# Edits to a minibinder against a butirosin biosynthesis protein H N-terminal domain-containing protein

The target was a butirosin biosynthesis protein H N-terminal domain-containing protein from Bacillota.

Target sequence: MSDNIMVPKHRRIKIMKKIITGIKHHLDDYECMWNGIEDIYMNKTNEKIPDQFFFSMAGFCGFTYLQTNKSDIKRMVSFGEGRTKQMYKYLAPIVGFDYQFSECRTPETALTKAKREIDIGNPIVIGAFDMYYLEYLPKLYHKEHIPFHYFLMIGYDDKEEKIYLYDCGRKDIQELSYKNVLLGMNAEYPGLCKPNTICKITMNKPKDKKYIIKKCLEDKANLYINPPTNFMGVKGIKKLANELPKWEEEIGKKETRKVILNMINFLGSVPKTPNRLLGIDEPDDITYMCSRDKFGRVLDEIGNEYDNLYFKRSSGLFKESGKEFTELCDIFIDYILNDKDIFERASQIITKIGRIEYEAYTLIKQGLKEL

Starting binder: MRQLENHMLNKIRQTLIKIVDEDPEISAKTMKKIWIKFLRALYDLMTDPKVTFPDFKQRIKDTLDEFGYPEITLN

A model of the two together, with the target as the first chain:
């Protein structure tokens, strides 16, 4: 034995470069927090979670209405439940994974822990990460701080001082220097993220895809049809429809304008400014559908895969609801920009949305009986 | 990408909320002029590779100064 060349106890045999192979990555630019879980699931099962499925389950196709005098915004309206770390807790038993967040004191410690996971063949979720430091996104790189991104680290190279990763918006493996990793991991946003955070994911007993779909869709339909509180689901949207025409009397025009401006922020993940507001003589891309178009597409995909007409009919209703959200956003803009009296029309649109989505979720529950 | 566009749209709308909070008597006509200038600045940022984030921020500041809100800033 050649034991005379002693490796110091703190210096074990060191892996200098490792890249995990075989991960089947897919694009889903709306799901940065869960895209790594989808990639791991596909690798373990050869089954694809539908694009935007977890986005839709993260509460972007729901309803909440809160009345408060203590907030800067006196009426809080959300057309979803929001994205939180609680979705990992919800999805973990349903999808069949375990997770462990590590909130490290330094980015160097976080990177060292991440490399150790790579060494044993485990890809690792990095996030939140500040997009200011994403070298592979030249539009954002050193342009603006956006401390809300997540990606899947799949490798590293100590000689080249870089990591290898999959980004939900990029098909191919991306590279990021250690310098920018250490800077970008120092992302902090009070209430949403802590700096130097990594998440270990292990998926030893993945659940059947059909079970995942059934459980998530049933829970979401029940949340709307039988909400746990009067300010959620079908009860909340009825309350909004009844109360919205009373807002100027109850809280005055100043506060009502602030509520309406805030609601326009929540009407959807709208990636484009409407051309009509800019005076651009080109057709608008219809993107103000409050994510109902995405949920409709998810239901249509599931309906096609399982030959289920109830899901396909529900898809059509969510797309119809999305068009009503487009009109709602438009008349809210008219209120702000043109002093239009829109509250009766808004109440009618919101009432129609509530009825359409109740029917759509009822069809989902019927479709689940045949899934 | 979409995260950037959403982020910047949220900043614009939060700035409009600050204007309403500080000037509750602002007319819809004035709001329209301000909002269109903000949206044009964002459109140019997103479509013209020569437009930088500092250029965009300066256009927002210039608009705020023009309409009498020099203490409001884009976050």

All structures and binding outcomes here were computed rather than measured.

## Step 1: R2A and N6G

In the binder's first helix, R2 rested against target Y30 and P271, while N6 grazed target S269, V270 and P271. Modelled against the target, the R2A/N6G variant showed a large loss in affinity, so the start remained the running best.

The binder shifted, and both new residues only skimmed target P271. Alanine's short reach or glycine's tendency to loosen helices could have been responsible.

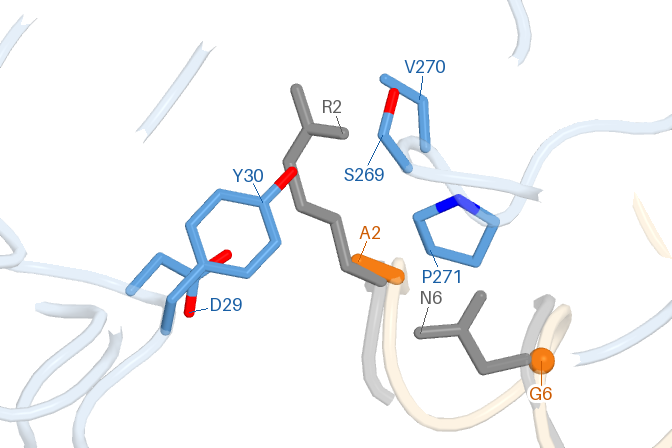
R2A and N6G near target Y30, S269 and P271, with old side chains gray, new ones orange and target residues blue. Each close-up shows one of several predicted models, with close polar atoms joined by dashes; the discussion ignores those that don't recur across predictions.

## Step 2: Q3N and A28N

Binder Q3, in helix 1, touched target M131, and binder A28, in helix 2, sat against target L337, N338 and D339. Together, Q3N and A28N greatly weakened predicted binding and were discarded.

No reliable binding arrangement emerged. Asparagine may have been too short at position 3, or too large and polar at position 28.

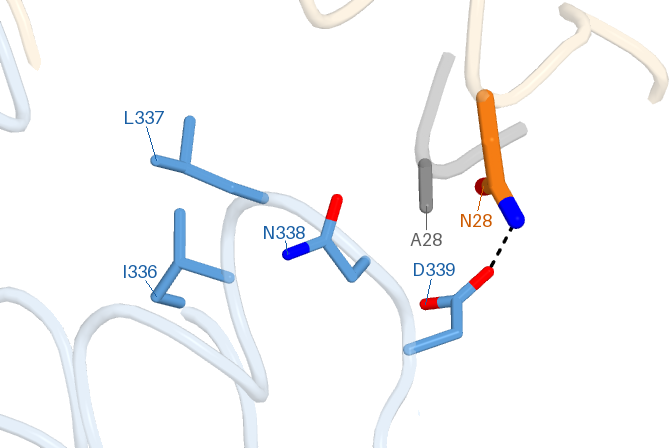
A28N beside target L337, N338 and D339.

## Step 3: R2A and E5D

This step shortened two helix 1 residues that lay against target P271, with R2 also meeting target Y30. As for the consequences, predicted binding worsened sharply, and the start stayed in place.

The binder could not be placed with confidence. Two losses involving R2A suggested that position 2 needed a sizeable side chain, although R2A was never tested alone.

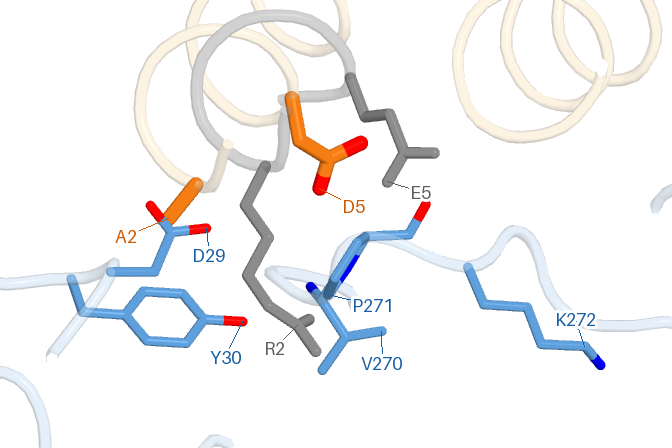
R2A and E5D near target Y30, V270 and P271.

## Step 4: V20A and A28I

Binder V20, late in helix 1, leaned on target K258, while binder A28 adjoined target L337 through D339. With V20A and A28I, binding dropped steeply, per the model, and neither edit was kept.

The complex was too uncertain to read. Trimming valine could have removed packing against the lysine's hydrocarbon stem, and branched isoleucine could have crowded a site suited to alanine.

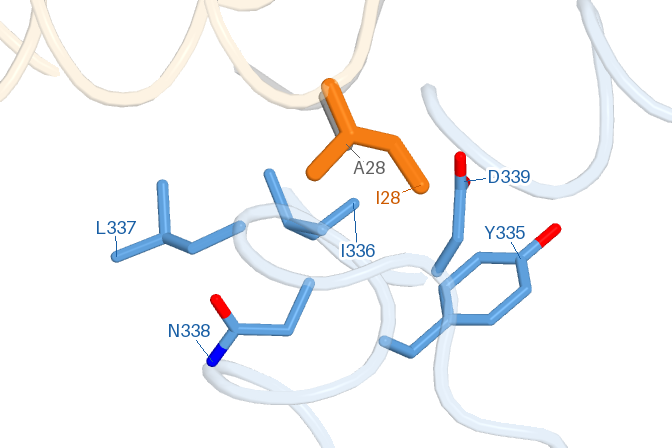
A28I laid onto the earlier design's pose, near target L337, N338 and D339.

## Step 5: M31E and L39W

In helix 2, binder M31 brushed target R257, L261, I336 and L337, and binder L39 nestled against target T273, L277 and L278. The M31E/L39W variant gave a large predicted loss in affinity and was set aside.

There was no dependable pose to inspect. Either a charge in mostly hydrophobic surroundings or the bulk of tryptophan was a plausible cause.

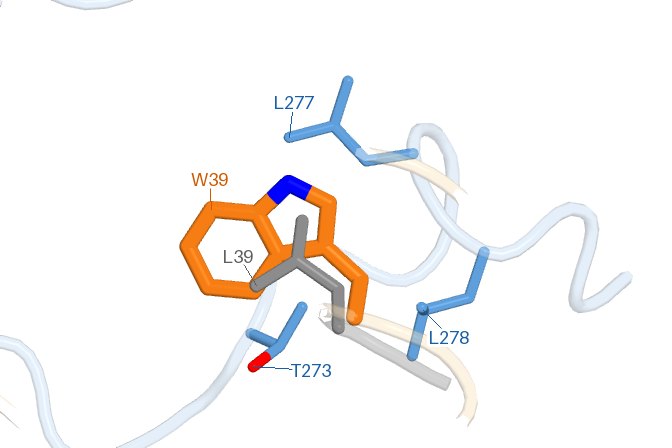
L39W overlaid on the earlier design's pose, beside target T273, L277 and L278.

## Step 6: L9K

Binder L9, in helix 1, made only glancing contact with target N265. L9K severely weakened predicted binding, leaving the start as the running best.

The model found no convincing placement, and the loss of such a faint contact did not explain the result.

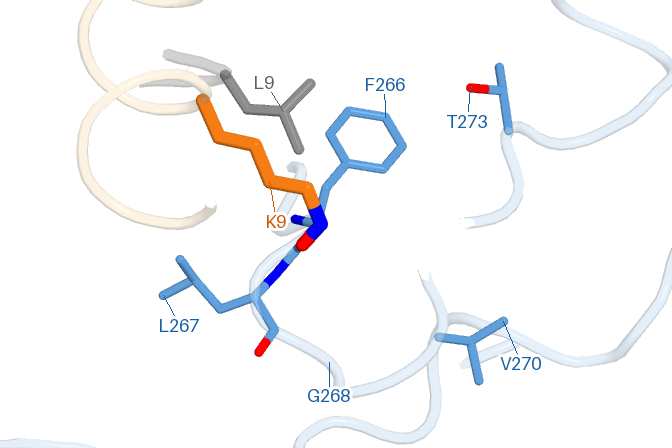
L9K with target F266, L267, G268, V270 and T273.

## Step 7: F53I

Binder F53, in helix 3, lay against target loop residues K143 and E144. For F53I, the prediction was that binding improved, and this variant became the running best.

I53 kept both neighbours and also reached target L140. Binder H7 gained a hydrogen bond to target E144 and binder M8 packed against that glutamate, while binder K11 lost its salt bridge to it. The smaller hydrophobic side chain probably let this loop settle better against the binder.

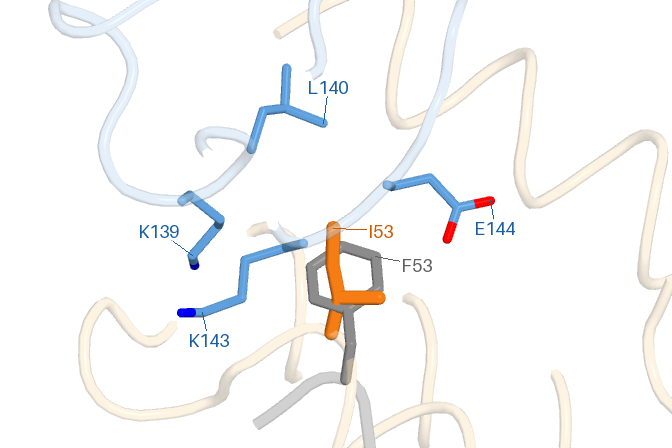
F53I beside target L140, K143 and E144.

## Step 8: M31Y and I53W

Binder M31 lightly touched target R257, I336 and L337, and binder I53 fitted against target L140, K143 and E144. When M31Y and I53W were tried, modelled binding fell sharply, so the F53I design stood.

No trustworthy contacts could be read. Tryptophan may have overfilled a site where isoleucine had outperformed phenylalanine, but tyrosine at position 31 could equally have interfered.

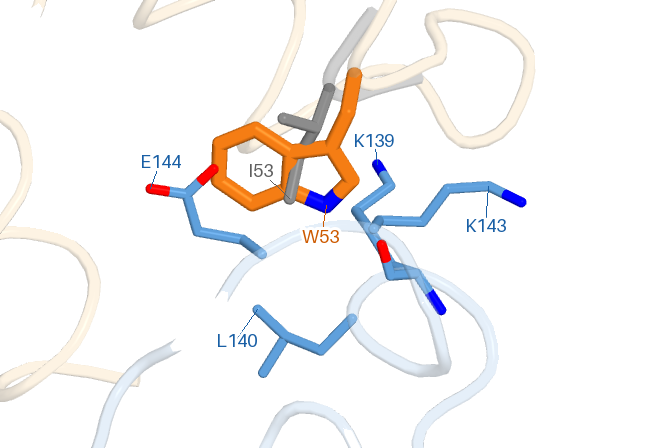
I53W placed on the earlier design's pose, near target L140, K143 and E144.

## Step 9: L9K and L39F

In the running best, binder L9 grazed target N265 and S269, and binder L39 contacted target T273 and L277. The L9K/L39F variant showed a large gain in predicted affinity, and both edits were carried forward.

K9 hydrogen-bonded to the backbone of target S269, and F39 met target P271. Binder W35 gained a hydrogen bond to target T273 but lost its packing against target L261. Lysine's long arm can deliver a hydrogen bond donor to a loop carbonyl, which may have helped. Yet L9K alone had fared badly in step 6, so any benefit apparently depended on F39, I53 or both.

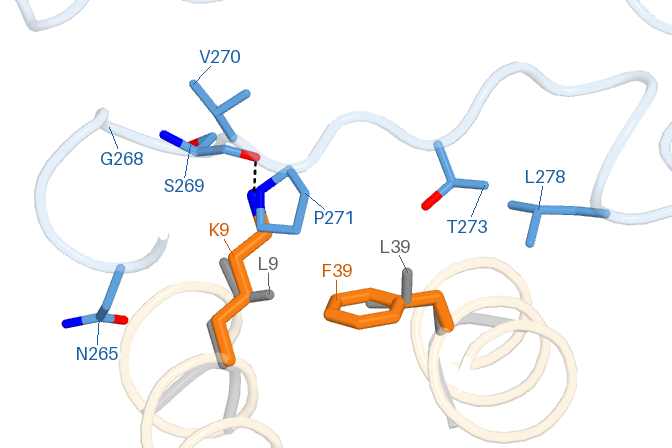
L9K and L39F with target N265, S269, P271 and T273.

## Step 10: R13F and K32E

Binder R13, in helix 1, lay along target L261, N262 and N265, hydrogen-bonding to N262. Binder K32, in helix 2, touched target L277 and L337 and hydrogen-bonded to target N338. R13F with K32E improved predicted binding, giving a new running best.

Both of those hydrogen bonds disappeared. F13 covered target L261, I264, N265 and P271, while E32 retained only target L337. Hydrogen bonds also formed from binder K9 to target N265 and from binder Y43 to target E282. A ring likely suited the largely nonpolar patch better than arginine did, though neither edit was tested separately.

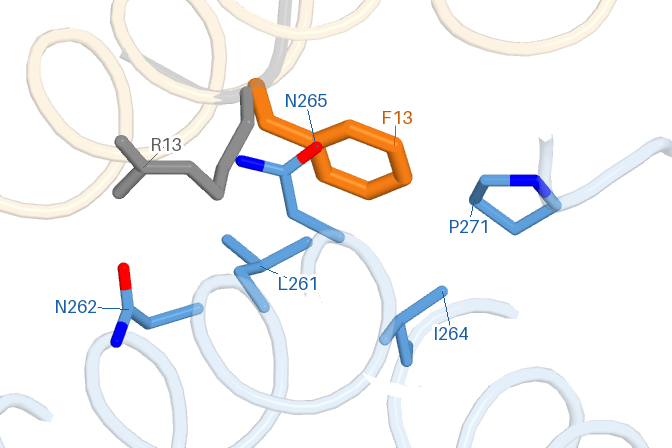
R13F among target L261, I264, N265 and P271.

## Step 11: E5Y and W35F

Binder E5 touched target V270, and binder W35, in helix 2, spanned target I264, T273, I333 and L337. In the case of E5Y with W35F, predicted binding held roughly level, and the running best was unchanged.

Y5 rested on target P271, while F35 packed only against target L337. Tyrosine may have offset the smaller ring's lost packing, or both positions may simply have been tolerant.

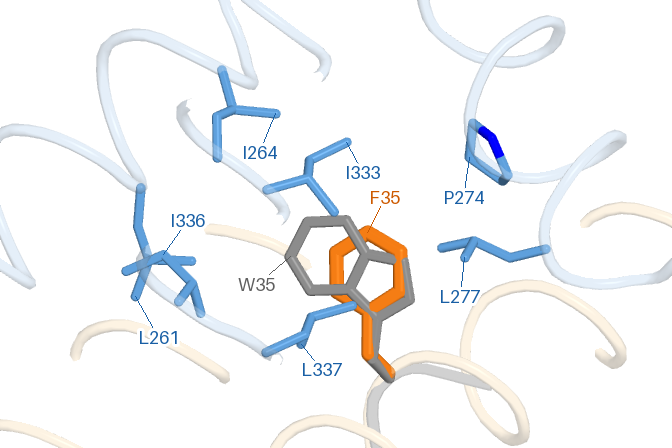
W35F near target I264, I333 and L337.

## Step 12: R2F and K57E

Binder R2 packed against and hydrogen-bonded to target Y30, and binder K57, in helix 3, formed a salt bridge with target E144. With R2F and K57E, binding stayed about steady, per the model, and the pair was not adopted.

F2 still lay against target Y30, and its backbone hydrogen-bonded to target D29. E57 put a negative charge near target E144, but binder K11 regained its salt bridge there, which may have cushioned the repulsion.

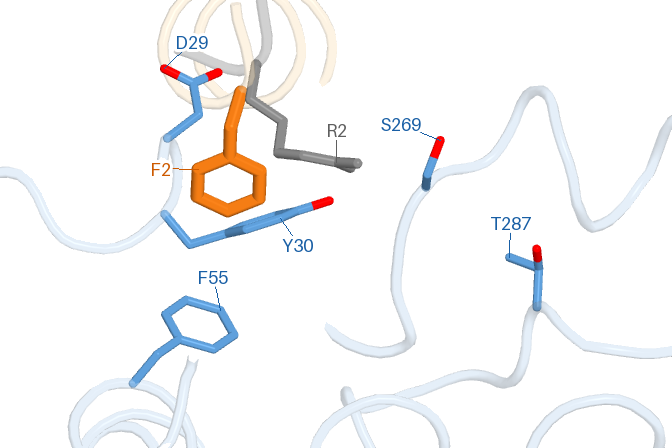
R2F beside target D29 and Y30.

## Step 13: F39H

By this point, binder F39 only skimmed target T273 and L278. The F39H variant showed essentially no change in computed affinity, so F39 stayed.

H39 made faint contact with target T273. With so little packing at stake, a more polar ring probably cost little.

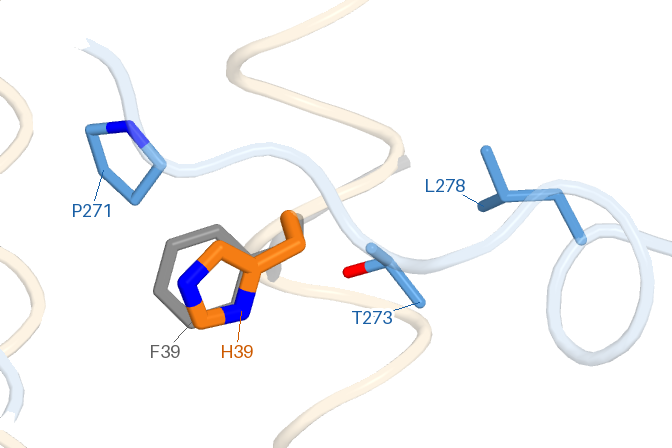
F39H near target P271, T273 and L278.

## Step 14: N6F

Binder N6, in helix 1, scarcely reached target S269. N6F had no appreciable effect on predicted binding and was not kept.

F6 settled against target Y30, but binder R40 lost its packing with target I280, and binder Y43 lost its hydrogen bond to target E282. These changes may have cancelled out.

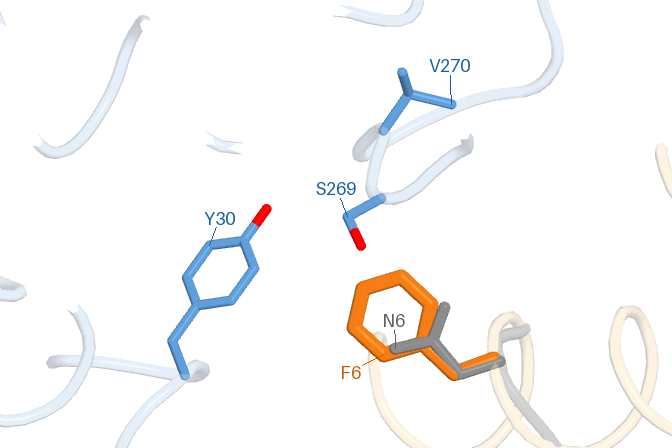
N6F with target Y30, S269 and V270.

## The best design and what the predictions favored

The step 10 design, carrying L9K, R13F, K32E, L39F and F53I, was the overall best. It had a confidently modelled interface and far better predicted binding than the start.

Final binder: MRQLENHMKNKIFQTLIKIVDEDPEISAKTMEKIWIKFFRALYDLMTDPKVTIPDFKQRIKDTLDEFGYPEITLN

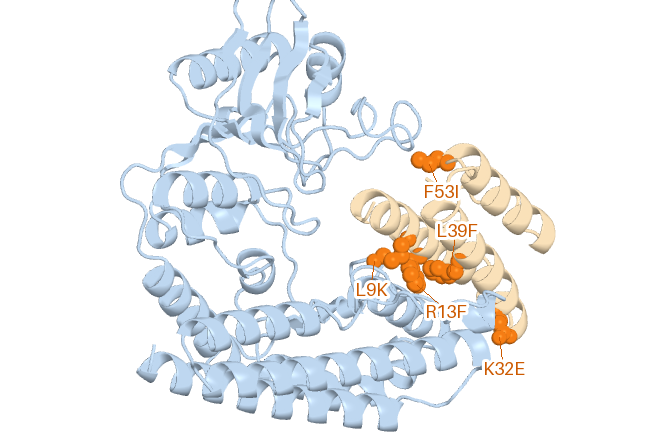
The whole final complex, with the target pale blue, the binder pale orange and side chains that differ from the start as orange spheres.

The predictions favored hydrophobic packing on the target helix bearing L261 and I264, supplied by binder F13, L16, I17 and W35, although phenylalanine at 35 was tolerated alongside E5Y. Polar contacts bordered this patch: binder K9 hydrogen-bonded to target N265 and S269, and the unedited binder D21 paired with target K254 and K258. Lysine at 9 was favored only in a design that also carried I53 and a ring at 39.

At the target's L140 to E144 loop, the preference was for a medium-sized hydrophobic residue at binder position 53, the only gain traced to a single edit. Binder position 2 appeared to need enough bulk to cover target Y30, from arginine or phenylalanine, while position 28 seemed best left small against target L337.

The predictions disfavored variants that shortened helix 1 contacts, enlarged A28, put glutamate or tyrosine at 31, or placed tryptophan at 39 or 53. All of those binder edits came in pairs, so each was a suspect rather than an isolated cause.